Substitutions in a minibinder against the toxin RelE

A tryptophan on a helix of RelE, a bacterial addiction module toxin, marked the site considered here, between an exposed strand edge and a patch of aspartates.

Target sequence: MEFKILLGEPDVSNYWSALDKKYDAGTLAGKEKSLFKKILKASNLLATNPRSKSLSTHEIKVLSNKYGFKVFQSYLENKVPSAGRMFWAYGPDKEQITILAIEPHPDMKTKAYARVKLSKFAASKKKK

Starting 76-residue minibinder: NLSKQERYQLRFNKMFIRELAKQFRKEGGEKYRSGPLLAEAVVKKHLKNNPEYSKEEITKLVYEVLKEMKEAGELN

Predicted complex (target, then binder):
């Protein structure tokens, strides 16, 4: 693993927590269960190699300019027209990547990334 | 109580441990049909990749995942 993956606060961590609670309760099913697995698989690829072909990673300069740090997009699955997307950045510490937004069902036409609202970086814990 | 980040890290780590166990079983021959030998190999590899965790934390998690895999028929 090259990177530790963190979830942006509060929106990404809340989104994940809702799926995770259903998984623990045994009530996660259908598209939500598929999405839960896709997020984990994409996170694993991101941690191992952010430039993996399956992720189709590229910088979103509009978001980078808006937020003041480089923002990247990766897909949750390969080669489908409406694949879910995750937006992420390196950091906050070295060898970390933070997932700042997840769009499980993006619009077919995106007029730029005006509706994408990024979560905040998680507070770093002291390294052990 | 685990924070939301800690729960995510738990799921992420369990997925990695599961994949390591499968890899060792596939590549390591009859040796890793032994639960304790498999666990030792997975703990060693996962700790090397995740030095911020204690050996005790990783060992506990590895045995938990291997138990889940056995119950699911993934180690038979």
């Amino acid at each position: 693993m090259e990177f530790k993956i963190l979830l942006g606060e509060p929106d990404v961590s809340n989104y994940w927590s809702a799926l995770d609670k259903k998984y623990d309760a045994g009530t996660l099913a259908g598209k939500e269960k598929s999405l839960f697995k896709k997020i984990l698989k994409a996170s694993n690829l991101l941690a191992t190699n952010p430039r993996s072909k399956s992720l189709s990673t590229h910088e979103i300069k509009v978001l980078s300019n808006k937020y003041g740090f480089k923002v990247f997009q990766s897909y949750l699955e390969n080669k489908v027209p409406s694949a879910g997307r995750m937006f992420w950045a390196y950091g906050p510490d070295k060898e970390q990547i933070t997932i700042l937004a997840i769009e499980p069902h993006p619009d077919m036409k995106t007029k730029a990334y005006a509706r994408v609202k990024l979560s905040k970086f998680a507070a770093s814990k002291k390294k052990k | 109580n685990l924070s939301k980040q800690e729960r995510y890290q738990l799921r992420f780590n369990k997925m990695f441990i599961r994949e390591l166990a499968k890899q060792f079983r596939k590549e390591g021959g009859e040796k890793y049909r032994s639960g304790p030998l498999l666990a030792e190999a997975v703990v060693k590899k996962h700790l090397k990749n995740n030095p911020e965790y204690s050996k005790e934390e990783i060992t506990k998690l590895v045995y938990e995942v291997l138990k889940e895999m056995k119950e699911a028929g993934e180690l038979n």

The binder engaged RelE mainly through its first helix, with Tyr8 and Arg11 both resting against that tryptophan, target Trp16. Every structure and binding outcome described here was computed rather than measured.

1. The first variant changed binder glutamine 5 to isoleucine, arginine 11 to asparagine and phenylalanine 16 to valine, and predicted affinity was lower than for the start. Gln5 had hydrogen-bonded to target Glu9 and the Leu7 backbone, Arg11 had formed salt bridges with target Asp20 and Asp24, and Phe16 had lain against target Met1 and Asn44. The variant could not be placed reliably, and no single substitution could be blamed.

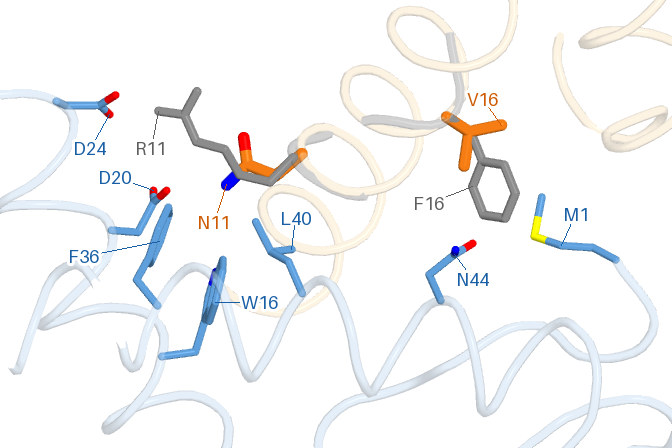
Arginine 11 to asparagine and phenylalanine 16 to valine, overlaid on the earlier pose near target Trp16, Asp20, Asp24 and Asn44, with old side chains gray, new ones orange and target residues blue. Here and below, any dashes link polar atoms that lie close in one sampled model; some don't hold up in repeat predictions, and the text doesn't count them.

2. Changing methionine 15 to phenylalanine was predicted to stabilize the complex, and this variant became the running best. Both side chains leaned on target Leu40 from the first helix, while binder Arg7 lost its salt bridges to target Asp20 and Asp24. A rigid ring may cover the leucine better than a flexible methionine, though the contacts alone did not explain the gain.

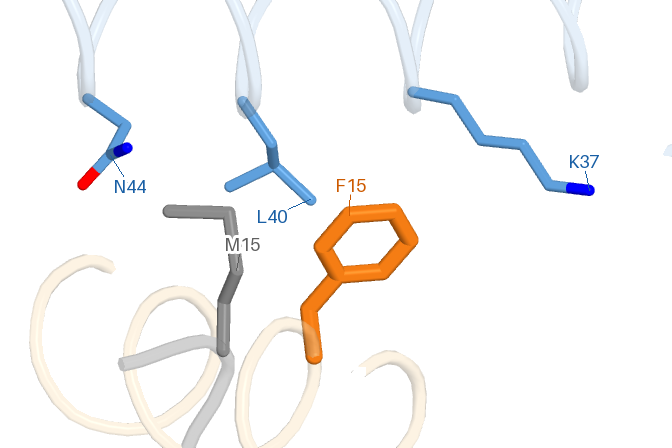
Methionine 15 to phenylalanine, beside target Lys37, Leu40 and Asn44.

3. With binder serine 3 to glutamate, lysine 4 to tyrosine and arginine 11 to lysine, computed binding fell sharply. Ser3, in a loop, had made no lasting contact, but Lys4 had hydrogen-bonded to target Asn14, and Arg11 had lain against target Trp16, Tyr23 and Phe36 while pairing with the aspartates. No dependable pose emerged. Lysine keeps the charge but lacks arginine's flat guanidinium group, one possible cause among these changes.

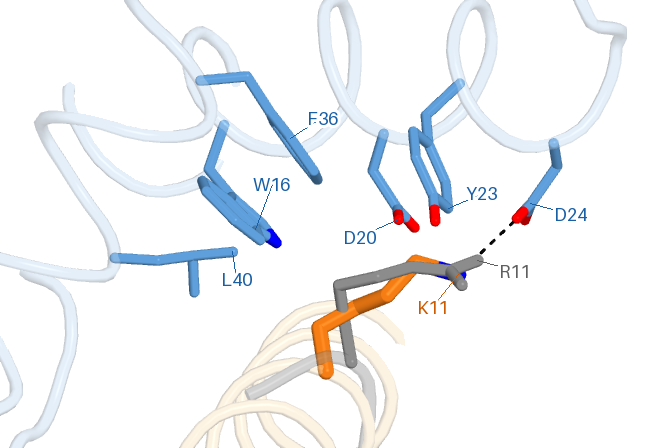
Arginine 11 to lysine, among target Trp16, Asp20, Tyr23, Asp24 and Phe36.

4. On its own, glutamine 5 to isoleucine made the modelled interaction much weaker. The glutamine had packed against target Leu7 and bonded to its backbone and to Glu9, whereas the variant had no convincing placement. Isoleucine's side chain cannot form hydrogen bonds, so the amide probably helped anchor the helix to the strand edge.

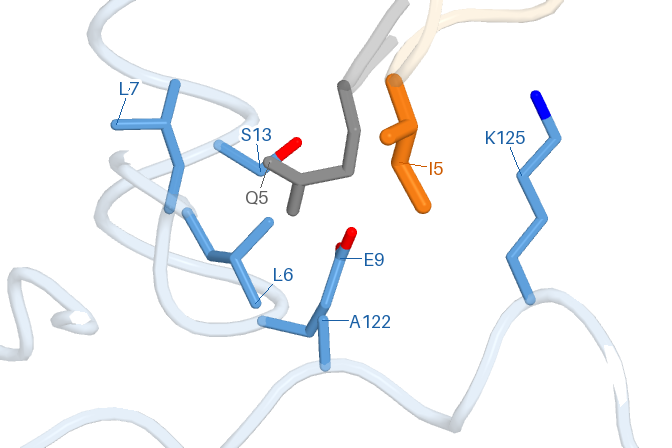
Glutamine 5 to isoleucine, near target Leu6, Leu7 and Glu9.

5. Serine 3 to tyrosine, glutamine 5 to leucine and arginine 11 to tyrosine were together expected to reduce affinity greatly. The binder's position became uncertain. Leucine could not reproduce the hydrogen bonds of Gln5, nor tyrosine the salt bridges of Arg11, and losing the glutamine may have been enough by itself.

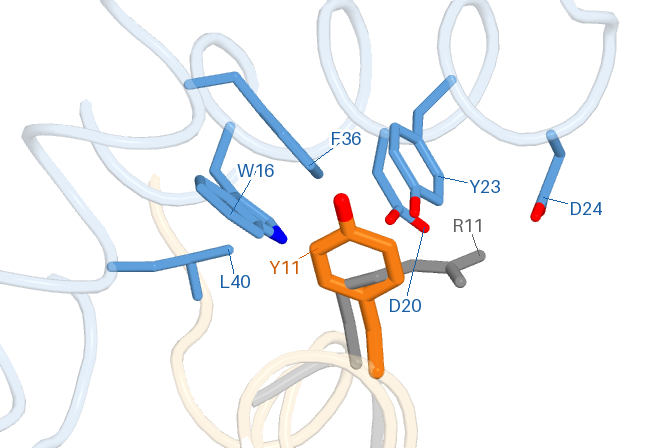
Arginine 11 to tyrosine, overlaid on the earlier pose by target Trp16, Asp20, Tyr23 and Asp24.

6. Computed binding went up with phenylalanine 16 to alanine, which joined Phe15 in the running best. The ring had rested on target Asn44, while the alanine only grazed target Met1 and Asn44, and binder Arg7 regained its salt bridges. Removing bulk next to Phe15 may have let the helix settle more comfortably.

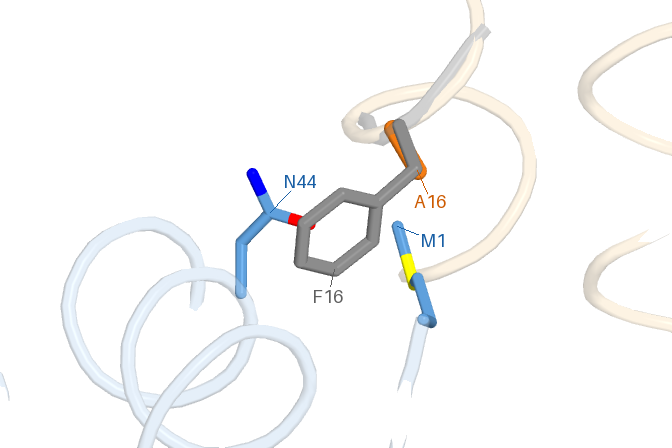
Phenylalanine 16 to alanine, with the old binder overlaid on the new pose near target Met1 and Asn44.

7. Shortening glutamate 52 to aspartate left predicted affinity about the same, and the running best stood. This binder loop residue gave up its salt bridge with target Lys4 and found no steady replacement, suggesting that the ion pair contributed little.

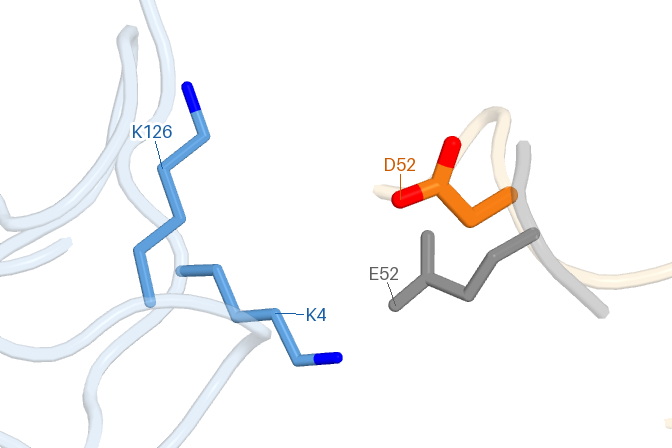
Glutamate 52 to aspartate, with target Lys4 and Lys126.

8. Binder lysine 4 to leucine was predicted to destabilize the complex. Leucine still touched target Ser13 and Ser17 but lost the hydrogen bond to Asn14. Nearby, binder Gln5 traded its packing on target Leu7 and its bond to Glu9 for a bond to the Ile5 backbone, which binder Gln9 released. The cost may therefore have included a disturbed fit along the strand.

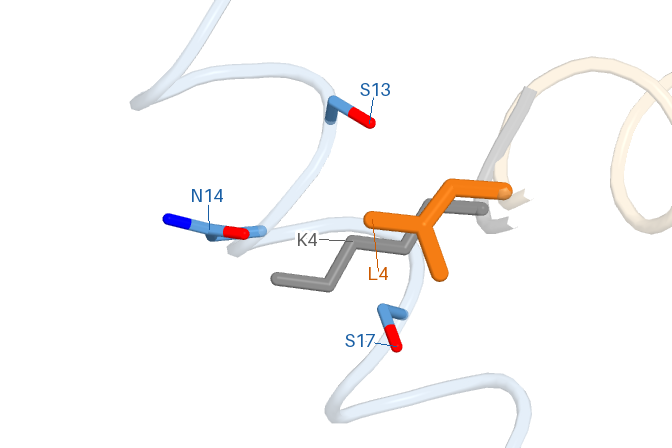
Binder lysine 4 to leucine, against target Ser13, Asn14 and Ser17.

9. The modelled interaction got weaker on changing phenylalanine 15 to asparagine. In the running best, the ring spanned target Leu40, Lys41 and Asn44. Asparagine kept the Leu40 contact and hydrogen-bonded to Asn44, and binder Phe12 reached target Ala47, but these apparently could not replace a broad aromatic face against the target helix.

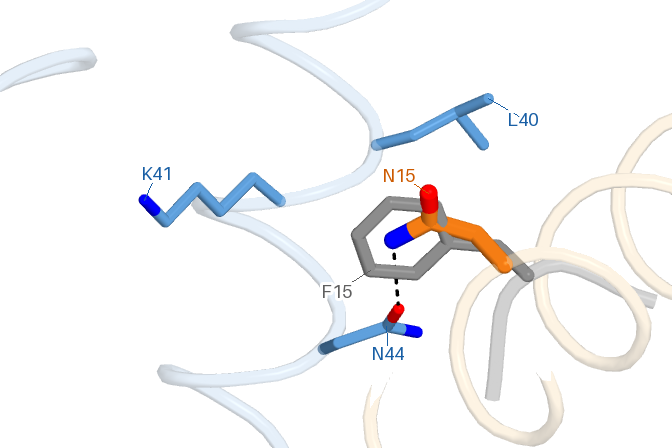
Phenylalanine 15 to asparagine, beside target Leu40, Lys41 and Asn44.

10. Phenylalanine 12 to asparagine lowered predicted affinity. Packing against target Met1, Ser43 and Asn44 gave way to a hydrogen bond with Asn44. As at position 15, a helical turn away, covering the surface seemed to be worth more than a small polar contact.

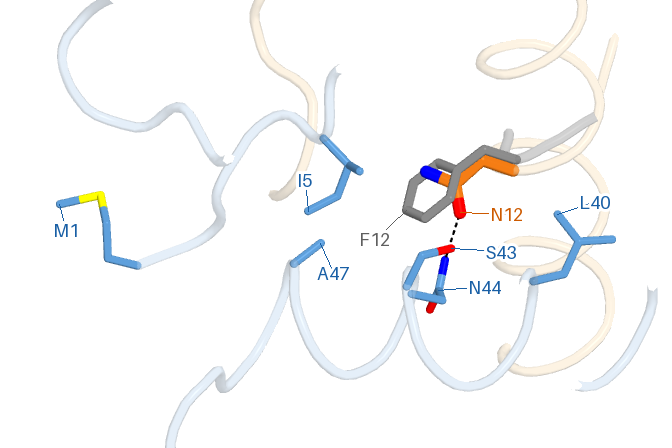
Phenylalanine 12 to asparagine, near target Met1, Ser43, Asn44 and Ala47.

11. Phenylalanine 12 to aspartate was predicted to destabilize the complex severely, and no trustworthy pose remained. Besides removing the ring's packing, the substitution probably put a charge where shedding water was costly, which would explain why it fared worse than the similarly sized asparagine.

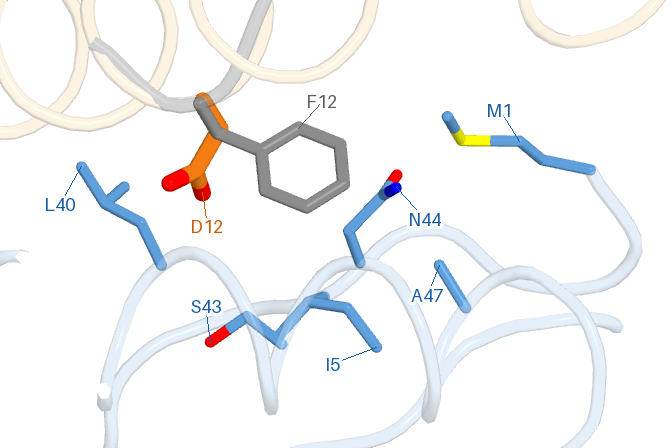
Phenylalanine 12 to aspartate, overlaid on the earlier pose near target Met1, Ile5, Ser43 and Asn44.

12. Combining glutamine 5 to aspartate, arginine 7 to tyrosine and tyrosine 8 to valine sent computed binding far down. Tyr8 had nestled against target Ile5, Leu7 and Trp16 and hydrogen-bonded to Ser43, a reach that valine lacks. The Gln5 amide and Arg7 charge disappeared too, so the effects could not be separated, and the model found no reliable arrangement.

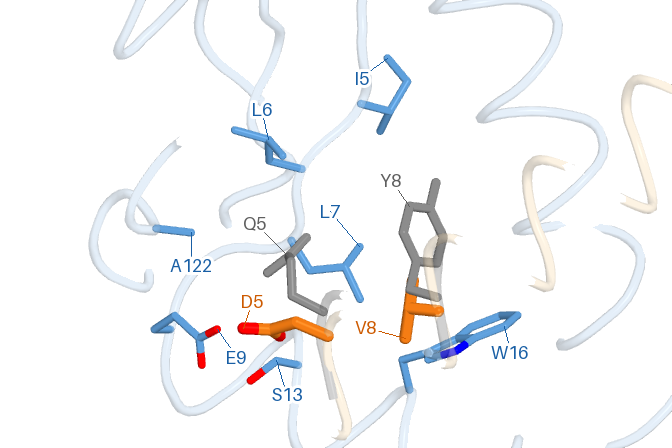
Glutamine 5 to aspartate and tyrosine 8 to valine, overlaid on the earlier pose by target Ile5, Leu7, Glu9 and Trp16.

13. Glutamine 9 to arginine made little difference to the modelled interaction and was not kept. Arginine preserved the hydrogen bond to the backbone of target Ile5 and added packing against target Lys4. Either side chain can donate a hydrogen bond, which may be what mattered at this strand edge.

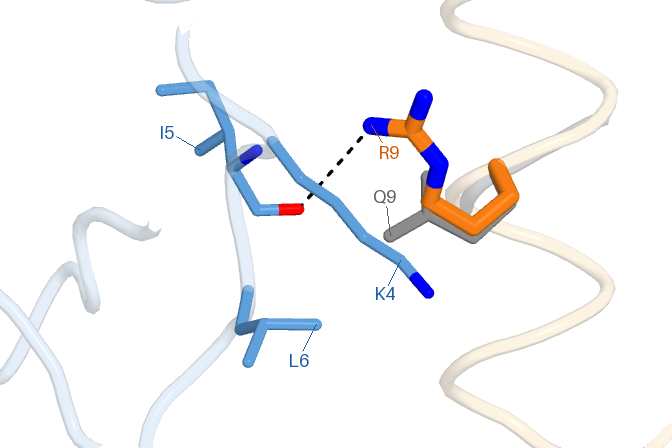
Glutamine 9 to arginine, along target Lys4, Ile5 and Leu6.

14. After arginine 7 to alanine, computed binding was essentially unchanged, and the running best retained its arginine. The salt bridges to target Asp20 and Asp24 vanished, leaving only a glancing contact with Asp20. Binder Arg11 paired with the same aspartates and perhaps made Arg7 redundant.

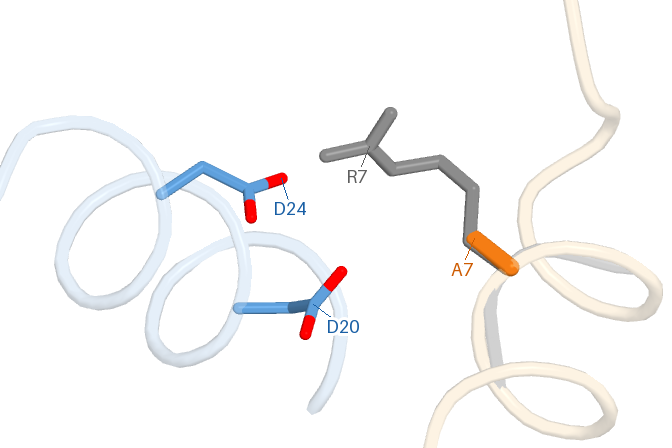
Arginine 7 to alanine, opposite target Asp20 and Asp24.

15. Predicted affinity held steady with phenylalanine 15 to tyrosine, so phenylalanine stayed. Both rings covered target Leu40, Lys41 and Asn44, consistent with the aromatic surface doing the work and the hydroxyl adding little.

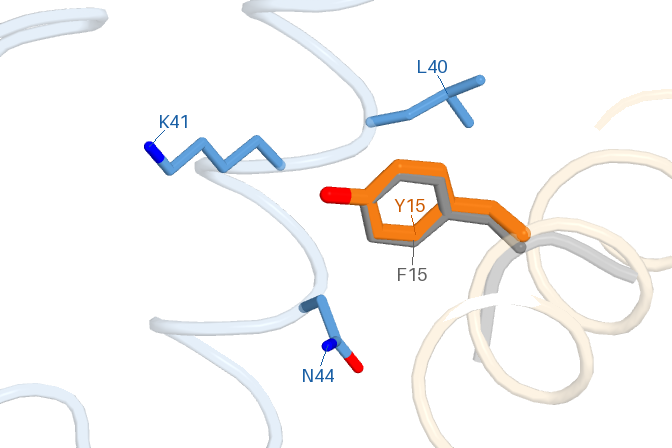
Phenylalanine 15 to tyrosine, beside target Leu40, Lys41 and Asn44.

16. Glutamine 9 to phenylalanine was expected to reduce affinity. The ring lay against target Lys4 but could not bond to the Ile5 backbone. Binder Gln5 took up that bond while losing its packing on target Leu7 and its bond to Glu9, and binder Phe12 gained contact with target Ala47. Set beside the tolerated arginine, this pointed to a need for a hydrogen-bond donor.

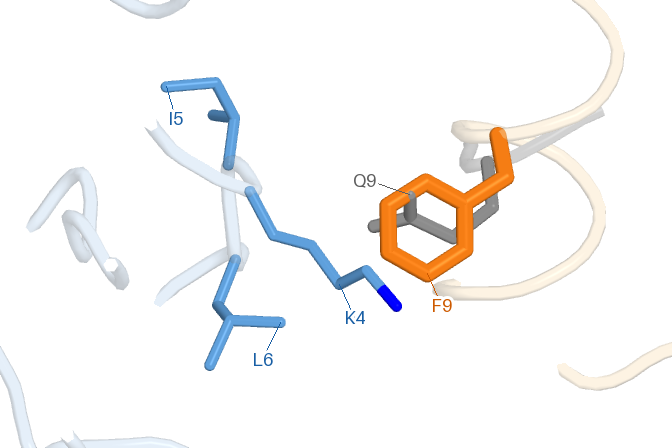
Glutamine 9 to phenylalanine, along target Lys4, Ile5 and Leu6.

17. With tyrosine 8 to tryptophan, phenylalanine 12 to tyrosine and glutamate 52 to aspartate, the modelled interaction got stronger, and all three were kept. Trp8 retained contact with target Ile5, Leu7 and Trp16, extended its packing to Ile39, Leu40 and Ser43, and hydrogen-bonded to the Ile5 backbone instead of Ser43. Tyr12 exchanged target Met1 for Leu40, stayed against Ser43 and Asn44, and added a hydrogen bond to Asn44. Asp52 lost the salt bridge to target Lys4, while Asn49, in the binder's second helix, gained hydrogen bonds to target Glu2, including one between backbones. Since Asp52 alone had been neutral, the aromatic substitutions were plausible contributors, but neither was tested separately.

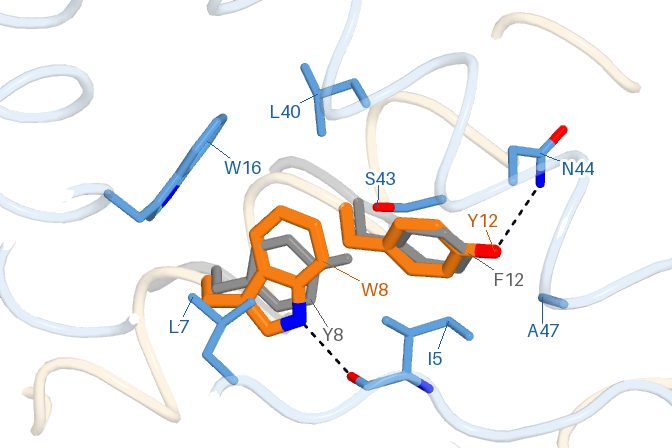
Tyrosine 8 to tryptophan and phenylalanine 12 to tyrosine, among target Ile5, Leu7, Trp16, Leu40, Ser43 and Asn44.

That variant was the best overall, carrying Trp8, Tyr12, Phe15, Ala16 and Asp52, and its predicted affinity was far higher than that of the start.

Final sequence: NLSKQERWQLRYNKFAIRELAKQFRKEGGEKYRSGPLLAEAVVKKHLKNNPDYSKEEITKLVYEVLKEMKEAGELN

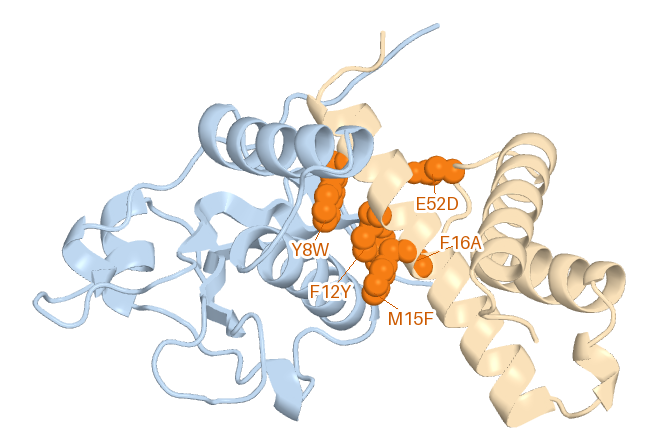
The whole final complex, with the target pale blue, the binder pale orange and side chains that differ from the start as orange spheres.

Against RelE, the predictions favored a helix offering hydrogen bonds to the strand edge and aromatic rings to the neighboring helical surface. On the polar side, that meant binder glutamine at 5, a donor such as glutamine or arginine at 9, and lysine at 4. The favored rings were tryptophan at 8 together with tyrosine at 12, and phenylalanine or tyrosine at 15, next to a small alanine at 16. Binder Arg11 suited the target's aromatic and acidic patch, although it was only ever replaced alongside other residues, whereas the salt bridges from positions 7 and 52 each appeared dispensable. The predictions argued against hydrophobic replacements at 4, 5 and 9, small polar residues at 12 and 15, and especially a negative charge at 12.